Client: An arginine on the target sits beside a hydrophobic patch, facing my minibinder's helix. The target is signal peptidase I from Candidatus Venteria ishoeyi.

Target sequence: MLLLYSGISEVTAEIILDGDLSCIDYADVRILGGNSLDPALKPGERLLFIGGYYQCNPAKTGDLVLYRWGDTKNVAKFVRGVGGDLFAVREIAPDQWRLELNGQALLNSLDGDYVLSEKRSRFIRMFARKIKKDEVLLLGDKTDGSHDSTRFGLVRVNKLAGRLFSLTRKVYKR

Starting binder: MSNDARMRIRFEPDGSVRVRVRSEDTRIDITARRLSKNVIVVTVRVRSNDPDFVEKIIRLALQIFLSQLRQ

In silico complex, binder last:
């Protein structure tokens, strides 16, 4: 009980910001809502937001990004595929469709395969091709899908509002 | 809660920036250190029981850091 209510928070975060930094025009702190990035990040975690980054920099696999969904909503997702990657959705068993990149299974932060039911796979299967240079594949960390590319397909890099970093702990890509 | 918060900002010749805040129940140390032309490492160290105050200070430090990037 006492460990849950010590009253003192201690946080150390180290963030590496690389590339062409000249297009960065906005920075803010955001609080993660929703659970689509669980287990990588929990709801309530604080994120550093760096706006304008993708105006001068390509998206890279492993980036955590804020994607402009519709007119007024933004969602946080991982970049799991970028231009030049061969994206595939392969049936590996009845009612089990695995997401693949360059002939290998796509993995979440815990090295779990993204596997969709037949029903959940139907839309994203239409996007199984070589990803264009101005496109990205965005996924949450839940391996059975979330409100991500499994629902809205490949998206354009210019719809990325900016890059996100965890302020509460290091996020390791494994 | 103490209103005796102290904020110190240090600018280094290499373009690094350090923002430190101390109060009775809060310690914040934010650095932006340039490793190369295209790489900055931002370190955030916080010990506090006041998360709303911490958030305000991080936002302020980010604005200071952003203004340094534009120079």
């Amino acid at each position: 009980m006492l460990l849950l209510y010590s009253g003192i928070s201690e946080v150390t975060a180290e963030i590496i910001l690389d590339g062409d930094l000249s297009c960065i025009d906005y920075a803010d702190v955001r609080i993660l809502g929703g659970n689509s990035l669980d287990p990588a990040l929990k709801p309530g975690e604080r994120l550093l937001f760096i706006g304008g980054y993708y105006q001068c920099n390509p998206a890279k696999t492993g980036d955590l990004v804020l994607y402009r969904w519709g007119d007024t909503k933004n969602v946080a997702k991982f970049v799991r595929g970028v231009g030049g990657d061969l994206f595939a959705v392969r049936e590996i068993a009845p009612d089990q469709w695995r997401l693949e990149l360059n002939g290998q299974a796509l993995l979440n932060s815990l090295d779990g395969d993204y596997v969709l039911s037949e029903k959940r796979s139907r839309f994203i299967r239409m996007f199984a091709r070589k990803i264009k240079k101005d496109e990205v594949l965005l996924l949450g960390d839940k391996t059975d899908g979330s409100h991500d590319s499994t629902r809205f397909g490949l998206v354009r890099v210019n719809k990325l509002a900016g890059r996100l970093f965890s302020l509460t702990r290091k996020v390791y890509k494994r | 809660m103490s209103n005796d918060a102290r904020m110190r900002i240090r600018f280094e010749p290499d373009g690094s920036v350090r923002v430190r805040v101390r109060s009775e129940d809060t310690r914040i140390d934010i650095t932006a250190r340039r490793l190369s032309k295209n790489v900055i490492v931002v370190t955030v160290r916080v010990r506090s029981n006041d998360p709303d105050f911490v958030e305000k200070i991080i936002r302020l430090a980010l604005q200071i850091f952003l203004s340094q990037l534009r120079q």

Consultant: That is target R46. The binder's helix also crosses target residues D25 to V29, while its fourth strand pairs with the target's backbone from S9 to L17. All structures and outcomes here are computed, so real binding may differ.

Client: The first step mutates the binder from N to F at position 38 and R to D at position 59.

Consultant: Predicted binding is much weaker. In the loop, F38 keeps the backbone hydrogen bond to target G19. In the helix, D59 trades the salt bridge with target D28 for one with R46 and loses contact with V29. The charge reversal is a plausible cause, but it is not isolated. The starting design remains the template.

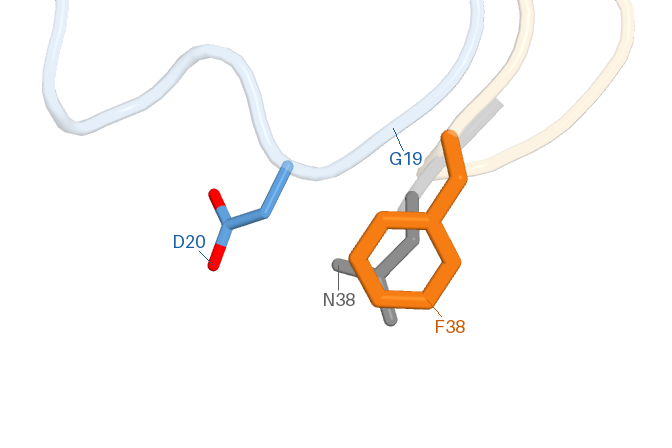
N to F at position 38 near target G19 and D20, with the old side chain gray, the new one orange and target residues blue. Throughout, dashed lines are the polar contacts of just the one model drawn; the text goes by what most predictions agree on, which may be fewer bonds.

Client: What about E to F at position 55 and L to P at position 62?

Consultant: This is predicted to bind far worse, with no reliable placement of the binder, so we drop it. E55 had paired with target R46, and L62 lay against target A27, D28 and L48. Phenylalanine cannot form that salt bridge, and proline probably disrupts the helix.

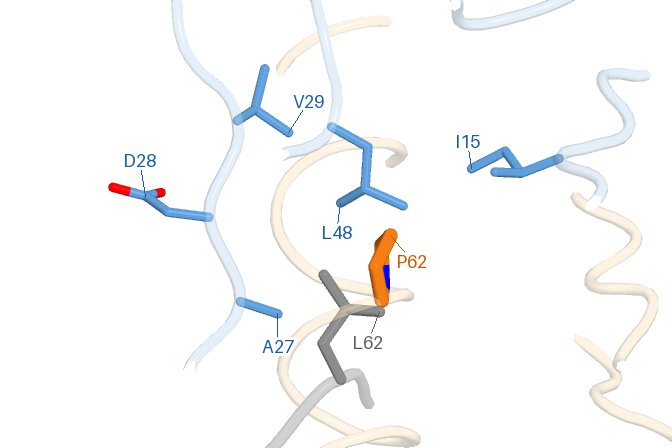
L to P at position 62, with target I15, A27, D28, V29 and L48.

Client: R to H at position 45, with E to T at position 55?

Consultant: The modelled interface improves, and this becomes the template. On the strand, H45 rests against target T12, which the arginine only grazed. T55 still touches target V29 and replaces the R46 salt bridge with a hydrogen bond. Either mutation could be responsible.

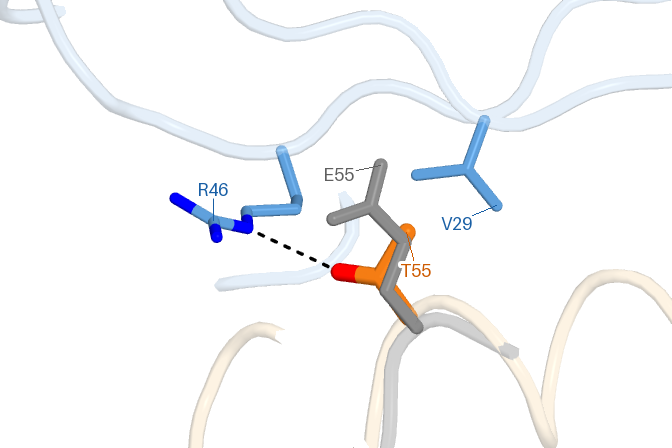
E to T at position 55, beside target V29 and R46.

Client: V to A at position 41?

Consultant: That is expected to reduce affinity, so valine stays. It leans on target E14, a contact alanine loses. Its branched side chain may also steady the strand.

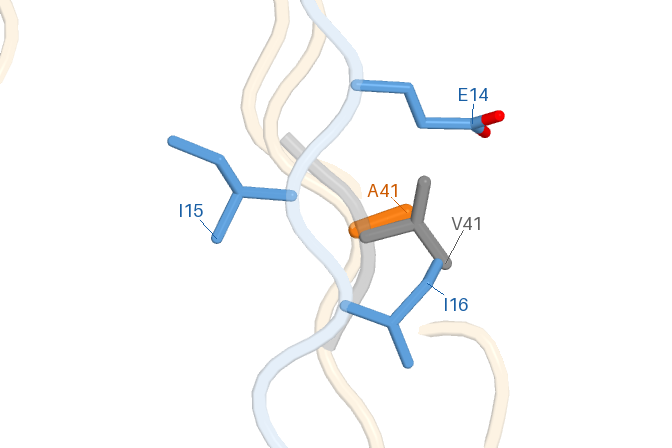
V to A at position 41, near target E14, I15 and I16.

Client: R to K at position 47?

Consultant: Predicted binding is about the same. This strand position shifts its contact from target I8 to E10, apparently an even trade. The template keeps arginine.

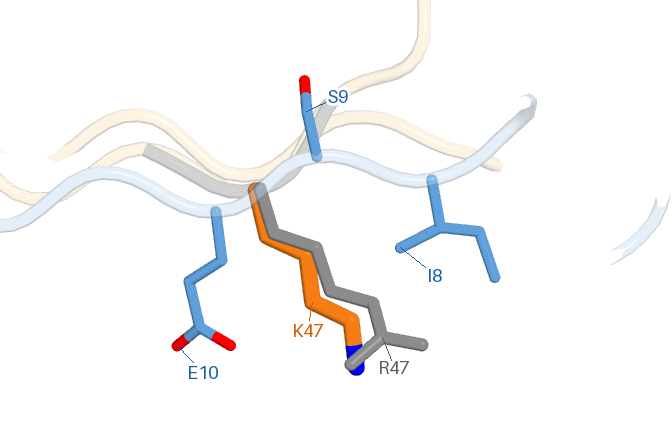
R to K at position 47, with target I8, S9 and E10.

Client: Q to R at position 63?

Consultant: The modelled interface is no better or worse, so we do not adopt it. Glutamine's hydrogen bond from the helix to the backbone of target A27 disappears with no lasting replacement, suggesting that it is dispensable.

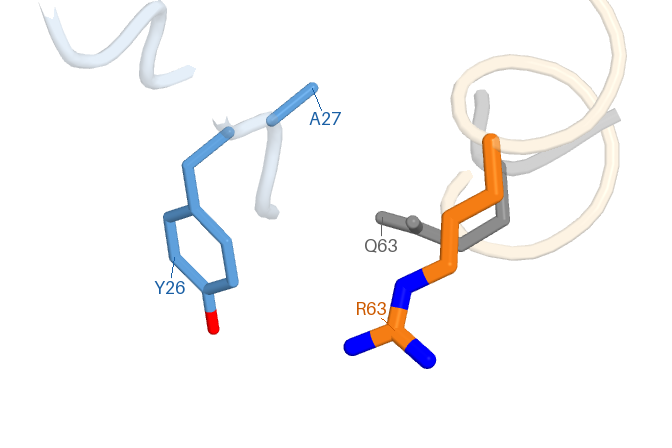
Q to R at position 63, near target Y26 and A27.

Client: R to L at position 47?

Consultant: Expected affinity hardly changes, and the template stands. Leucine keeps the contact with target I8 and adds E10, so a positive charge seems unnecessary here.

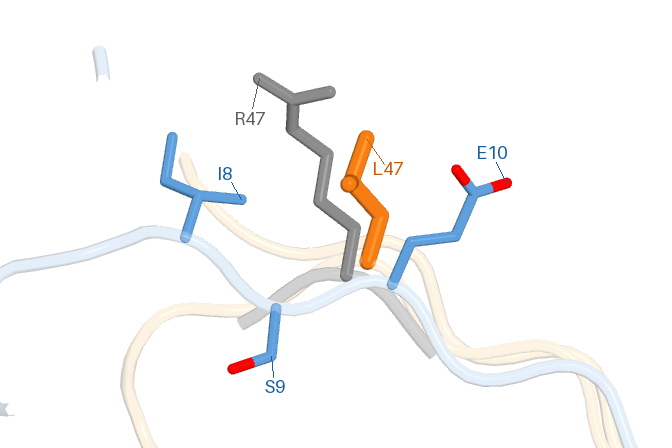
R to L at position 47, alongside target I8, S9 and E10.

Client: T to D at position 55, together with Q to N at position 63?

Consultant: The pair is predicted to improve binding and enters the template. D55 touches target V29 and R46, turning threonine's hydrogen bond to that arginine into a salt bridge. The shorter N63 keeps the hydrogen bond to target A27 and now nestles against it. This step alone cannot divide the credit.

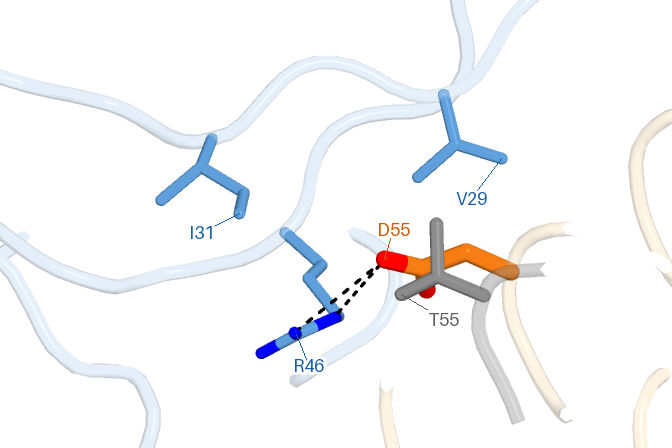
T to D at position 55, with target V29, I31 and R46.

Client: L to M at position 66 and R to A at position 70?

Consultant: The modelled interface deteriorates, so neither is kept. L66 covered target I24, Y26 and A27, whereas methionine reaches only I24. Alanine loses R70's hydrogen bonds to the backbone of target I24 and D25. Both losses may loosen this end of the helix.

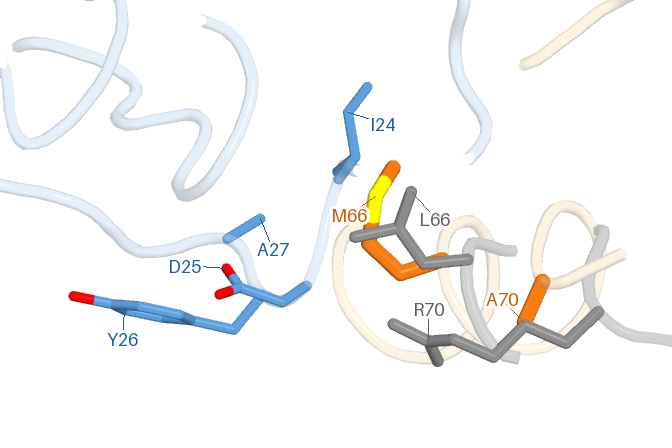
L to M at position 66 and R to A at position 70, beside target I24, D25, Y26 and A27.

Client: V to A at position 46 of the binder?

Consultant: It is expected to enhance affinity, and we carry it forward. The backbone pairing with target V11 persists, and binder V44 now meets V11 too, although binder H45 loses a hydrogen bond to target T12. A smaller side chain may let the strands settle together.

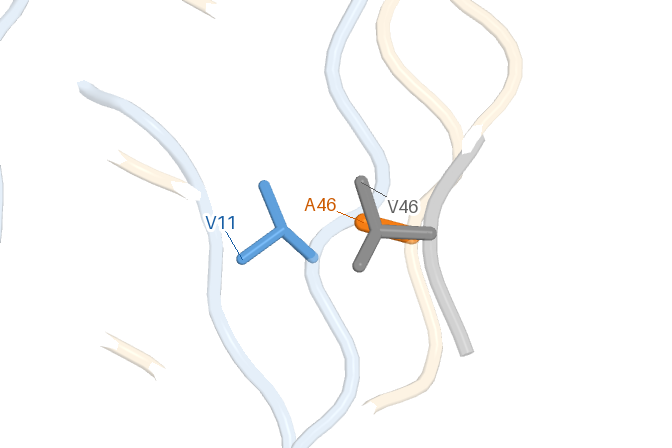
V to A at position 46, opposite target V11.

Client: S to T at position 48, with R to D at position 59?

Consultant: This is predicted to impair binding severely, and we discard it. T48 retains the strand pairing with target S9 but loses serine's additional hydrogen bond. D59 bonds to the backbone of target V29, yet puts a negative charge against D28 where a salt bridge was. Both designs carrying D59 fare badly, which casts suspicion on it, though it never appears alone.

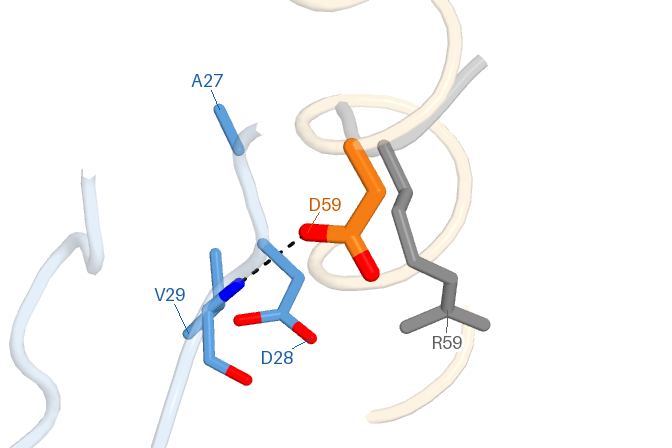
R to D at position 59, with target A27, D28 and V29.

Client: I to V at position 40?

Consultant: Predicted binding is essentially unchanged, so isoleucine remains. The backbone still pairs with target L17, while the side chain's contact moves from L17 to L21, another hydrophobic partner.

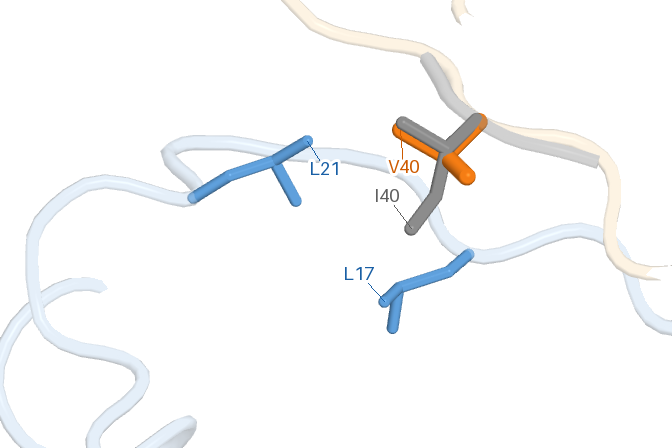
I to V at position 40, near target L17 and L21.

Client: P to W at position 51?

Consultant: It is predicted to bind about as well, leaving the template as it is. Proline in the helix hardly reaches the target, whereas tryptophan spreads over target S9, E10, V11 and R46 and hydrogen bonds to S9. Binder D52 loses its salt bridge to R46, perhaps cancelling the gain.

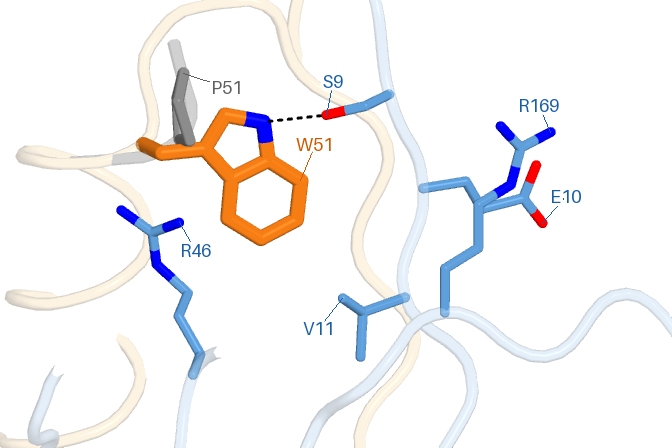
W in place of P at position 51, among target S9, E10, V11, R46 and R169.

Client: V to I at position 39 and N to D at position 49?

Consultant: The modelled interface holds level, and neither is adopted. Before and after, strand position 39 only skims target I16, L17, D18 and L21, and loop position 49 only brushes target G7 and I8.

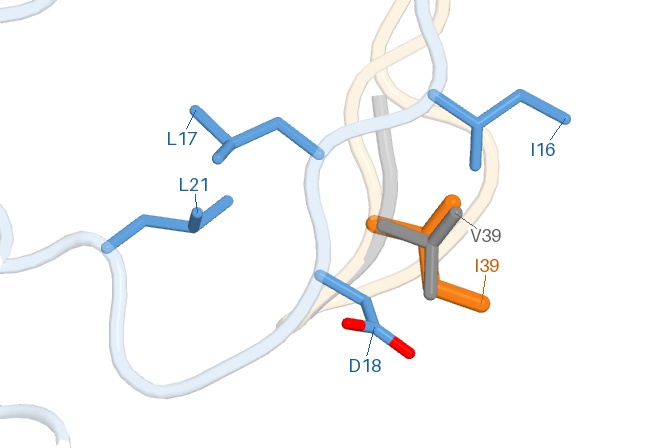
V to I at position 39, with target I16, L17, D18 and L21.

Client: D to T at position 55?

Consultant: Predicted binding is weaker, so aspartate stays. Threonine still touches target V29 but offers R46 a hydrogen bond in place of a salt bridge, and binder D52 loses its own bridge to R46. As a lone mutation, this supports aspartate's contribution to the earlier paired gain.

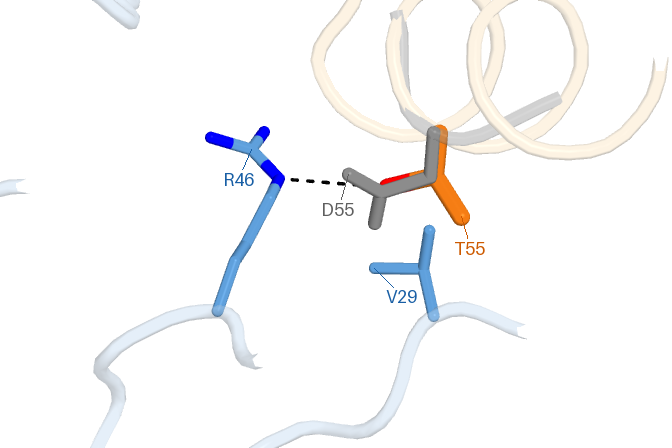
D to T at position 55, beside target V29 and R46.

Client: T to D at position 43 and P to D at position 51?

Consultant: Expected affinity is similar, and the template is unaltered. D51 gains a salt bridge with target R169 and a hydrogen bond to S9. However, D43 brings a like charge near target E14, and binder D52 lets go of R46. These effects may offset each other.

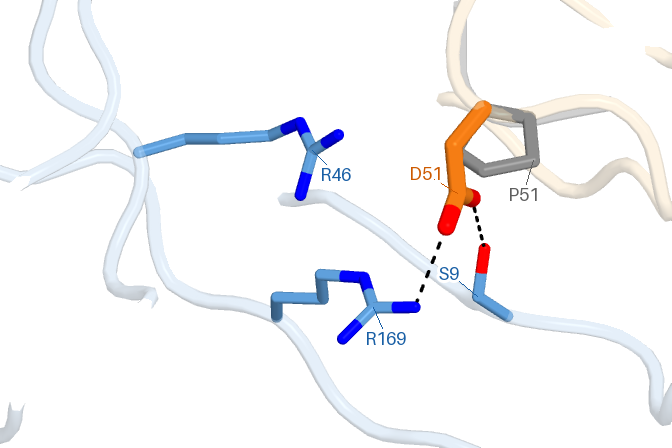
P to D at position 51, with target S9, R46 and R169.

Client: R to E at position 47?

Consultant: Predicted binding stays much the same, and arginine is retained. Glutamate lies against target E10 instead of I8. The contacts do not explain why the like charges cost so little.

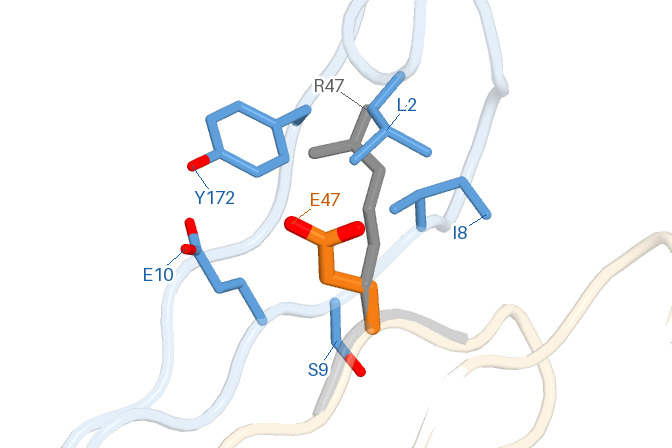
R to E at position 47, with target L2, I8, S9, E10 and Y172.

Client: Which design is best overall?

Consultant: The template carrying H45, A46, D55 and N63. It is predicted to bind far better than the start, with a confidently modelled interface.

Final binder: MSNDARMRIRFEPDGSVRVRVRSEDTRIDITARRLSKNVIVVTVHARSNDPDFVDKIIRLALNIFLSQLRQ

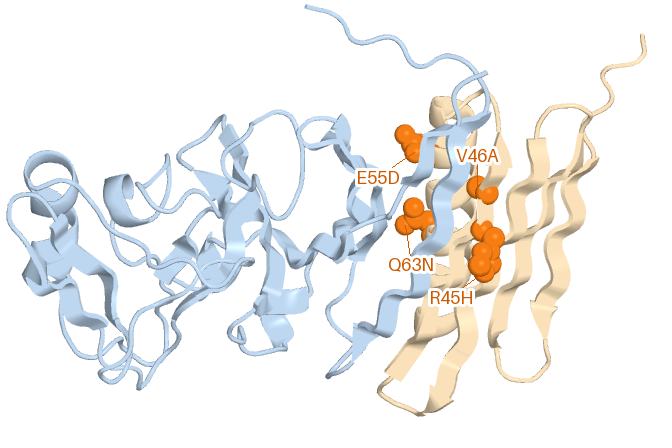
The final complex, with the target pale blue, the binder pale orange and side chains that differ from the start as orange spheres.

Client: So what does this target want from a binder?

Consultant: The predictions favor a strand paired along target S9 to L17 through binder positions 40, 42, 44, 46 and 48, with valine over alanine at 41 and alanine over valine at 46. On the helix, they favor aspartate over threonine at 55, joining D52 against target R46. Position 47 tolerates either charge or leucine, and extra contacts from 51 bring no net gain.

On evidence from paired mutations, they also favor keeping positive R59 opposite target D28, hydrophobic L62 and L66 over the target's I24 to A27 stretch, and R70 reaching the backbone of target D25. They argue against an acid at 59, proline in the middle of the helix, and giving up L66 and R70 together.